An arginine midway along an extended strand is the most distinctive residue of this site on the bacterial large ribosomal subunit protein uL22. In the starting design, a minibinder of 76 residues, it is surrounded by backbone hydrogen bonds, nonpolar packing and a salt bridge. All structures and binding effects described here are model predictions, and none is an experimental finding.

Target sequence: MSSLSAKASIIRLRTSPQKLNLVAAVIRNMKVSEALVQLTFSPKRIAYDVKKCLQSAIANAENNMGLDIDSLIVSSATVGRSIVMKRFRARARGRGAKITKPFSNLYITVSEREER

Starting binder: GNGSEDDEGELDLIRLVLNDHFSGRRYVVVLPIPASAEKPDADEVLAAFDQVMVDEGVSEEERAEILDFIAAFLAQ

In silico complex, binder last:
């Protein structure tokens, strides 16, 4: 099993986990070069952040593992966890003042898939 | 405070919803905080989430991962 891999995460993405997972699902199991293209030309705002996370995973693979970019695939792209904090003024007018802080983590693993 | 009405009467409610897409689980915690506080007390939030996860039967290892995520959120 020669599946060397490198990981990156991006935290504090200000988006819902559902929207983030839609982007993550697109790049899952793609070659990293193809995934970068998909993210670069995606009209979704969060694709920009996902691309930065993927670039970090690629950099980790190159710098820490010495892996060749041309052999890397996105073996995992997971919205692992998200948290949304809403703050309500208990005594404010009617519904109270809502302050919403969405926070999602994205985890990307890139691996050599030599059997491809 | 227990007797002062002016500042103690100003409470906010904090609702935190955590979605764990690995397990498909959702955890909800609601806490009161003083309206003057910038953010909730981290230990109180962590304890509340841990209790909810224990009640749901979440393993200690998984709880530790989730609590670390929450702590990172609260630290910013």
């Amino acid at each position: 099993m020669s599946s060397l891999s490198a990981k990156a995460s991006i935290i504090r993405l200000r988006t819902s986990p559902q929207k983030l997972n839609l982007v993550a699902a697109v790049i899952r199991n793609m070659k990293v070069s193809e995934a970068l293209v998909q993210l670069t030309f995606s009209p979704k705002r969060i694709a920009y952040d996902v691309k930065k996370c993927l670039q970090s995973a690629i950099a980790n693979a190159e710098n820490n593992m010495g892996l060749d970019i041309d052999s890397l695939i996105v073996s995992s792209a997971t919205v692992g966890r998200s948290i949304v904090m809403k703050r309500f003024r208990a005594r404010a007018r009617g519904r109270g003042a809502k302050i919403t802080k969405p926070f999602s983590n994205l985890y990307i693993t890139v691996s050599e898939r030599e059997e491809r | 405070g227990n007797g002062s009405e002016d500042d103690e009467g100003e409470l906010d409610l904090i609702r935190l919803v955590l979605n764990d897409h690995f397990s498909g689980r959702r955890y909800v915690v609601v806490l009161p905080i003083p309206a003057s506080a910038e953010k909730p007390d981290a230990d109180e939030v962590l304890a509340a989430f841990d209790q909810v996860m224990v009640d749901e039967g979440v393993s200690e290892e998984e709880r530790a991962e989730i609590l670390d995520f929450i702590a990172a959120f609260l630290a910013q």

The binder's first strand pairs with the target backbone from G80 to A90, a stretch that mixes basic and nonpolar side chains. The central arginine, target R87, meets binder D12, I14 and I33, together with the backbone of the loop from P34 to E38. Target I83 and M85 lie against hydrophobic residues of the binder's strand and helices, while target R81 pairs with binder D20 and E65. Each trial alters the parent, meaning the best binder so far.

## Trial 1: E10D and E65Q

Versus the parent, the E10D/E65Q variant is predicted to be about as good a binder. The shorter acid at loop position 10 keeps its packing and salt bridge with target R91. In the second helix, neutral Q65 gives up the salt bridge to target R81 and only grazes it, which suggests that this charge pair is dispensable. The starting design remains the parent.

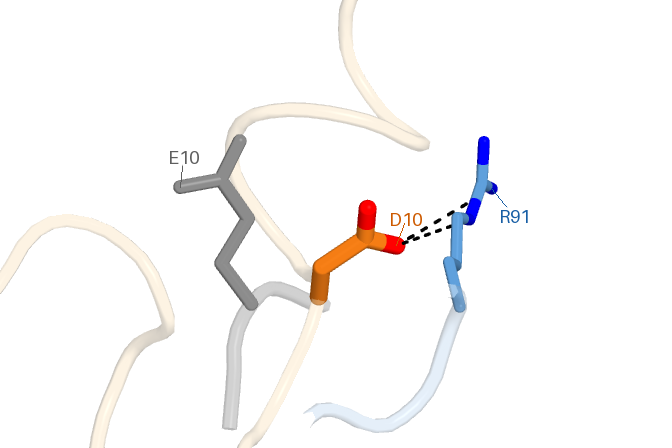
E10D beside target R91, with the old side chain gray, the new one orange and target residues blue. The close-ups each come from a single predicted structure, whose polar contacts are dashed; the description keeps to bonds found in a majority of the models.

## Trial 2: E65R and F69I

With E65R and F69I, the variant is computed to bind far more weakly than the parent. It has no reliable pose, so only the old contacts can be read. Binder F69 spans target R81, S82, I83, F103 and N105, a surface that isoleucine may cover poorly, and R65 would bring a positive charge toward R81. Either could be responsible, and both are discarded.

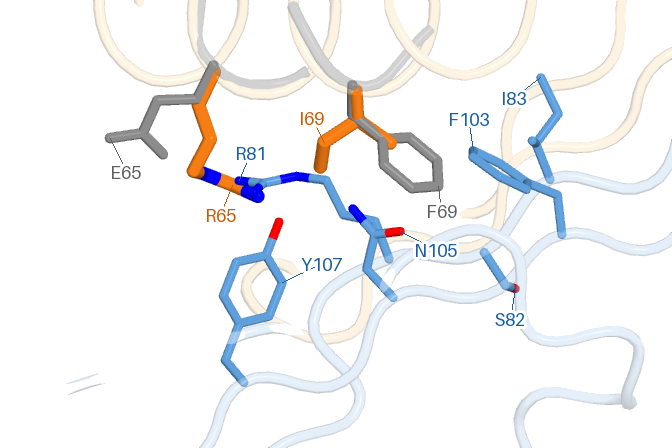
F69I and E65R laid onto the parent's pose, near target R81, I83, F103 and N105.

## Trial 3: I14N and D20E

The model says that I14N with D20E greatly weakens the interface, and the pair is dropped. The variant cannot be placed with confidence. Binder I14 rests against target M85 and R87, where a polar amide plausibly makes a poor substitute for hydrocarbon. D20E preserves the charge that pairs with target R81 and looks milder, although this trial cannot separate the two.

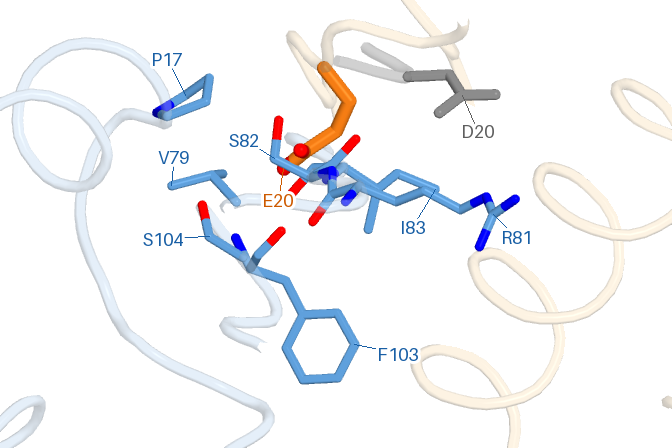
D20E superimposed on the parent's pose, with target V79, R81 and S82 among the residues drawn.

## Trial 4: L18A and F69L

Against the parent, L18A with F69L likely ties on predicted binding. Binder A18 scarcely reaches target I83, L69 retains only I83 from the broad footprint of F69, and F49 loses its contact there. New contacts may compensate: binder N19 hydrogen-bonds to target S82, while A72 meets target R12 and F73 meets target P102. The parent is unchanged.

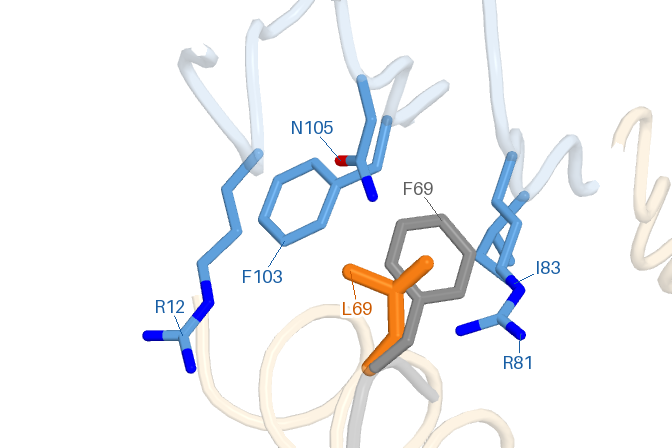
F69L near target R12, R81, I83, F103 and N105, with the parent laid onto the new pose.

## Trial 5: L13F and L16E

The binder with L13F and L16E is predicted to underperform the parent by a wide margin, and is set aside. No dependable pose emerges. Binder L16 lies against target I83 and M85, so glutamate would probably bury a charge on a nonpolar patch. L13 pairs with target F88 through its backbone, which phenylalanine could also do, though its bulk may carry a cost.

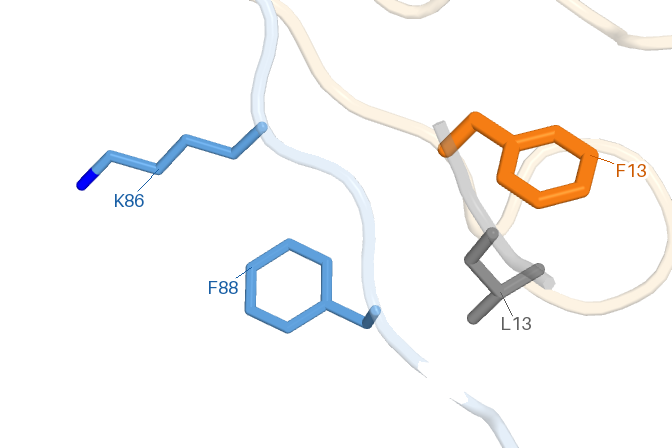
L13F laid onto the parent's pose beside target K86 and F88.

## Trial 6: E38Q and I66Q

The E38Q/I66Q variant is, by prediction, roughly the parent's equal. Binder Q66 still lies along target R81 and adds a hydrogen bond to it, but D20 loses its salt bridge there. Position 38 loses its backbone hydrogen bond to target R87, and the packing of binder L18 and I33 also lapses. Gains and losses appear to balance, and neither substitution is kept.

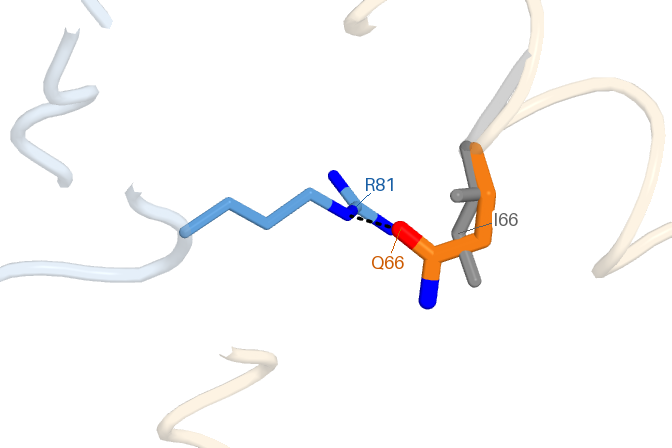
I66Q beside target R81, with the parent laid onto the new pose.

## Trial 7: I14E and D20V

With I14E and D20V, modelled binding is weaker than the parent's, and the pair is dropped. The variant's pose is uncertain. A glutamate at 14 might attract target R87, but it replaces a hydrophobic partner for M85, while valine at 20 cannot form the salt bridge to target R81. The loss may arise at either position.

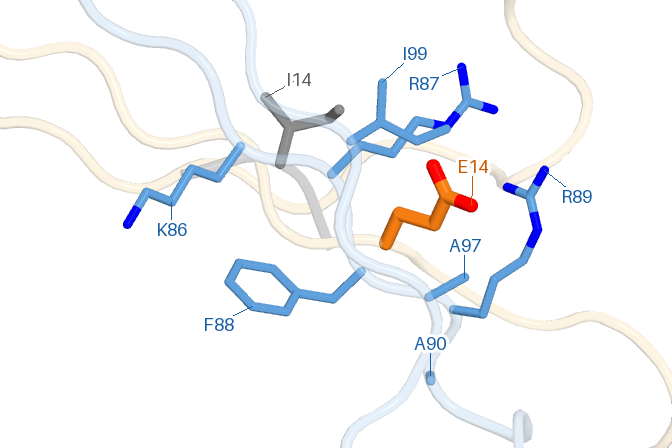
I14E superimposed on the parent's pose, near target K86, R87, F88 and R89.

## Trial 8: I14V and L18M

According to the model, I14V with L18M strengthens the interface. The smaller V14 keeps the contacts with target M85 and R87, and remains nonpolar and β-branched, as suits a strand. Flexible M18 reaches target R81 as well as I83, and binder A72 gains contact with target R12. The wider packing may explain the gain, though neither substitution is tested alone. Both pass into the new parent.

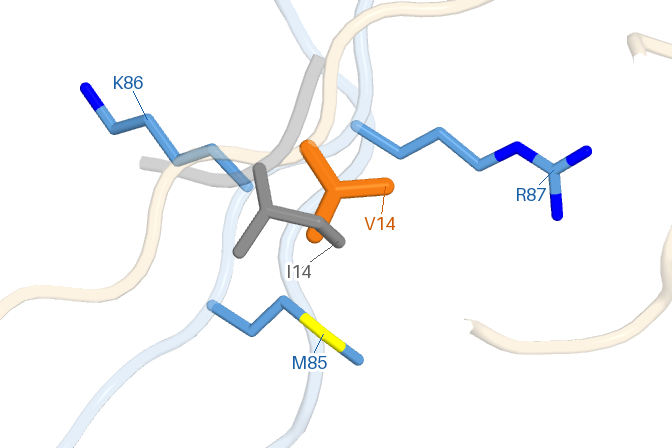
I14V beside target M85, K86 and R87.

## Trial 9: V14Y and A37W

Against the parent, V14Y with A37W likely loses on predicted binding. Y14 keeps the old packing and adds a hydrogen bond to target R87, and W37 retains its backbone bond to that residue. However, binder I33 and P34 both lose their contacts with R87. One or both large rings may distort the pocket around the arginine, outweighing the added bond. The parent stands.

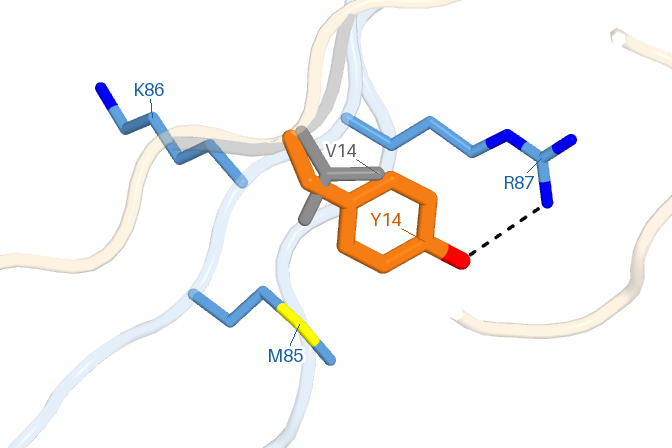
V14Y beside target M85, K86 and R87.

## Trial 10: D20E and V30T

The binder with D20E and V30T is expected to outbind the parent, and replaces it. The longer E20 maintains packing and a salt bridge with target R81, while position 30, in the second strand, has no lasting target contact before or after. Binder D12 gains a hydrogen bond to the backbone of target A90 and F73 reaches target P102, although E65 loses its bridge to R81. Credit cannot be divided, but the tolerance of E20 here points to I14N as the likelier problem in trial 3.

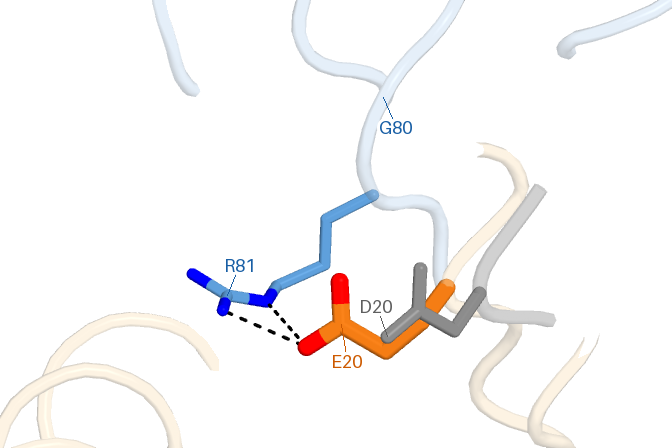
D20E beside target G80 and R81.

## Trial 11: A37I and D68E

Versus the parent, the A37I/D68E variant is predicted to be much the weaker binder, and is discarded. The model settles on no clear pose. Binder A37 bonds to target R87 through its backbone, and a β-branched residue may disfavor the loop shape this requires. D68 only brushes target R12, so its contacts offer little explanation.

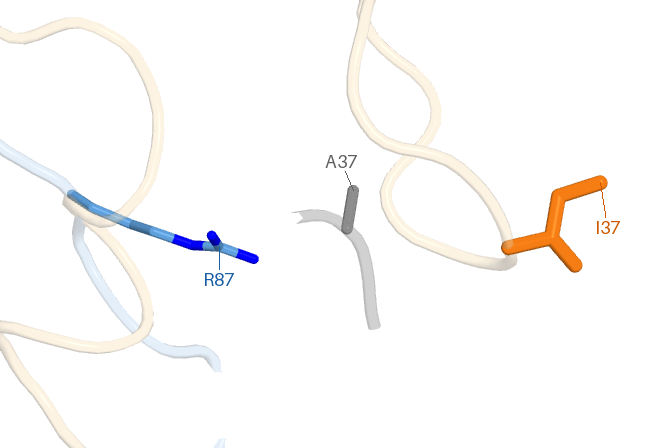
A37I laid onto the parent's pose beside target R87.

## Trial 12: D12K and F49T

With D12K and F49T, computed binding falls far below the parent's. There is no trustworthy pose, but lysine would replace an acid paired with target R87 and close to R89, presumably turning attraction into repulsion. Binder F49 makes only marginal contact with target I83, yet losing this aromatic residue from the first helix could weaken the binder's own core. Neither is retained.

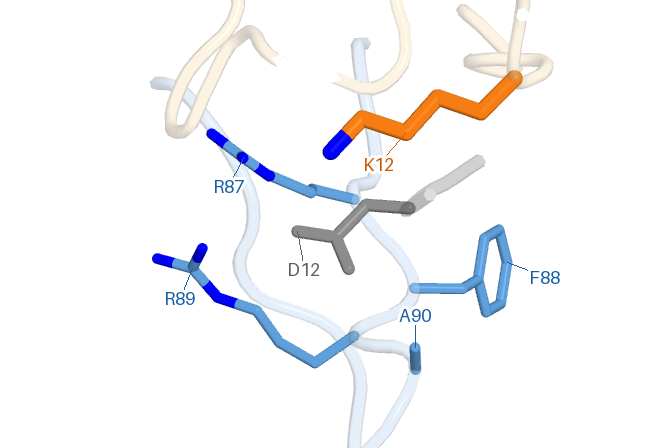
D12K superimposed on the parent's pose, near target R87, F88, R89 and A90.

## Trial 13: E10M, L13Q, V17A and F22Y

The model says that E10M, L13Q, V17A and F22Y together severely weaken the interface, so the parent stays. The bound arrangement is unresolved. Binder L13 and V17 pair with the backbone of target F88 and V84, and their replacements may destabilize the strand, since alanine in particular favors strands less than valine. E10M also removes an acid beside target R91, and F22Y adds a hydroxyl near target G80 and Y107. No single cause can be assigned.

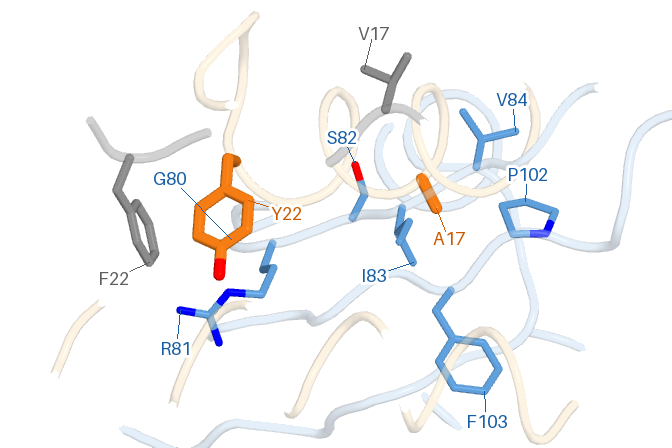
F22Y and V17A laid onto the parent's pose, along target G80 to V84.

## Trial 14: E62D and E65G

Against the parent, E62D with E65G likely loses on modelled binding, and is dropped. Position 62 has no persistent target contact in either design, and position 65 only skims target R81, so the contacts do not explain the result. Aspartate and especially glycine form helices less readily than glutamate, and may loosen the helix carrying binder F69 and F73.

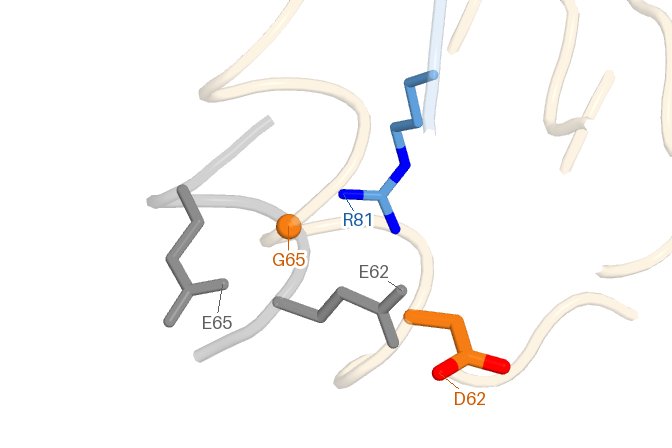
E65G and E62D with target R81.

## Trial 15: D12W and M18L

The binder with D12W and M18L is predicted to outbind the parent. W12 lies against target R87, F88 and R89 without the aspartate's polar bonds, and the restored L18 touches I83 but not R81. Binder L11 gains a backbone bond to target A90, L13 packs against A90, and E38 forms a salt bridge with target K98. Meanwhile, binder P34 and E38 lose their backbone bonds to R87, and I66 leaves R81. The broad indole may make up for the lost charge pair by packing, though its effect is not isolated. Both substitutions are carried forward.

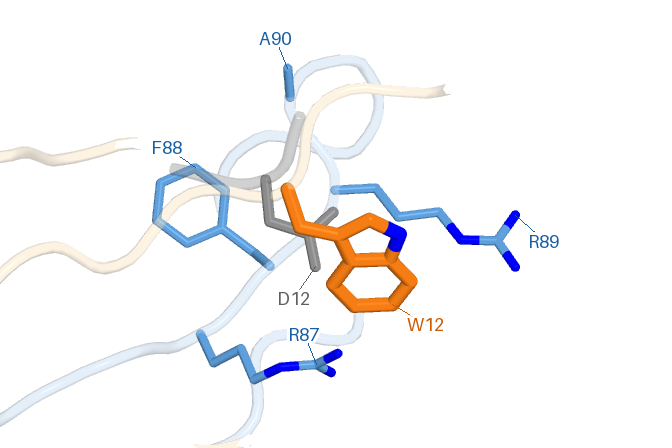
D12W beside target R87, F88, R89 and A90.

## Trial 16: G3E, S4D, W12D and D50R

Versus the parent, the variant with G3E, S4D, W12D and D50R is computed to be the stronger binder, and all four are kept. The restored D12 forms salt bridges with target R87 and R89 and bonds to the backbone of A90. Binder P34 regains its bond to R87, while L11 and L13 lose their contacts with A90 and F22 leaves target T78. Positions 3, 4 and 50 make no sustained target contact, although an acidic terminus may attract this basic surface from a distance. The combined gain does not establish that aspartate is better than tryptophan.

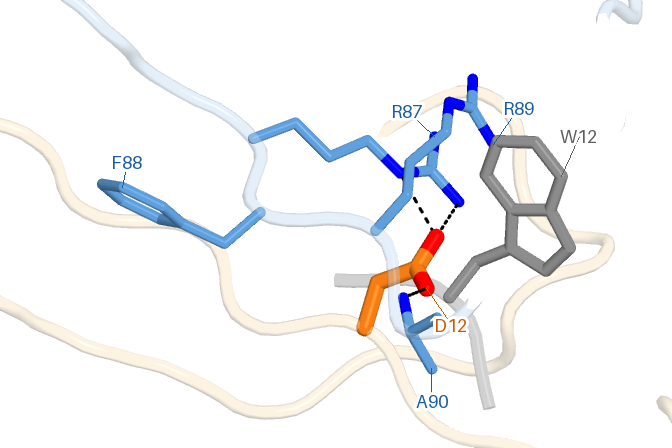
W12D beside target R87, F88, R89 and A90.

## Trial 17: E38M and Q76N

With E38M and Q76N, the variant is expected to bind far more weakly than the parent, and is discarded. M38 preserves the backbone bond to target R87 but removes a negative charge. The shorter N76 still touches target F103, yet loses the packing on T100 and the hydrogen bond to the K101 backbone. At target A90, a bond from binder L11 replaces one from D12. Lost reach and charge may both matter, though these modest changes do not fully explain so large a drop.

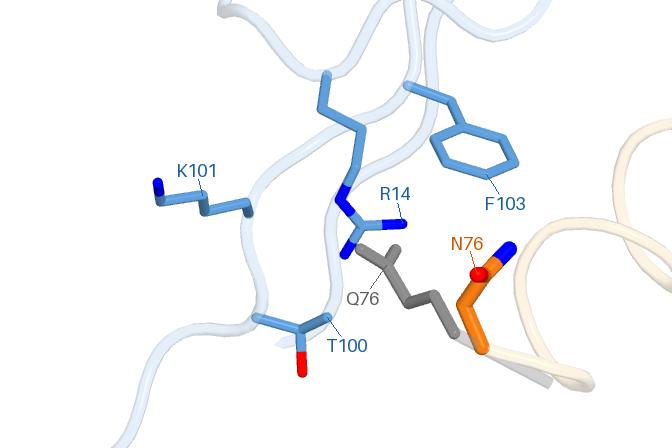
Q76N near target R14, T100, K101 and F103.

## What the target asks of a binder

The best design is that of trial 16, which has a confidently modelled interface and is predicted to bind far better than the start. Its net substitutions are G3E, S4D, I14V, D20E, V30T and D50R.

Final binder: GNEDEDDEGELDLVRLVLNEHFSGRRYVVTLPIPASAEKPDADEVLAAFRQVMVDEGVSEEERAEILDFIAAFLAQ

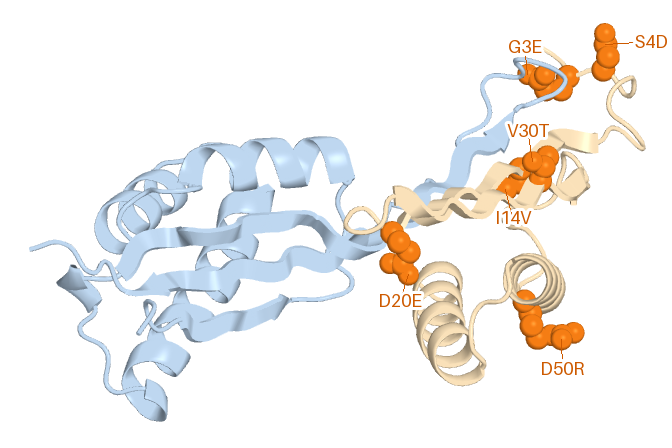
The final complex, with the target pale blue, the binder pale orange and side chains that differ from the start as orange spheres.

The predictions favor a binder strand whose backbone, at positions 13, 15, 17, 19 and 21, pairs with target F88, K86, V84, S82 and G80. The intervening side chains match the target's chemistry: a compact hydrophobic residue at 14 and leucine at 16 for M85, leucine or methionine at 18, and an acid at 20 for R81. Position 12, facing target R87 and R89, accommodates aspartate or tryptophan. The loop from 34 to 38 offers its backbone to R87 and fares best with alanine at 37. Binder F69, I70 and F73 cover the patch around target I83 and F103, and Q76 reaches the K101 backbone.

Because every trial combines substitutions, the cautions remain inferences. The predictions disfavor polar or charged residues at 14 and 16, positive charges at 12 or 65 opposite the target's arginines, and added bulk at 14 or 37. They also argue against glycine in the second helix, and against shortening residue 76 while removing the acid at 38.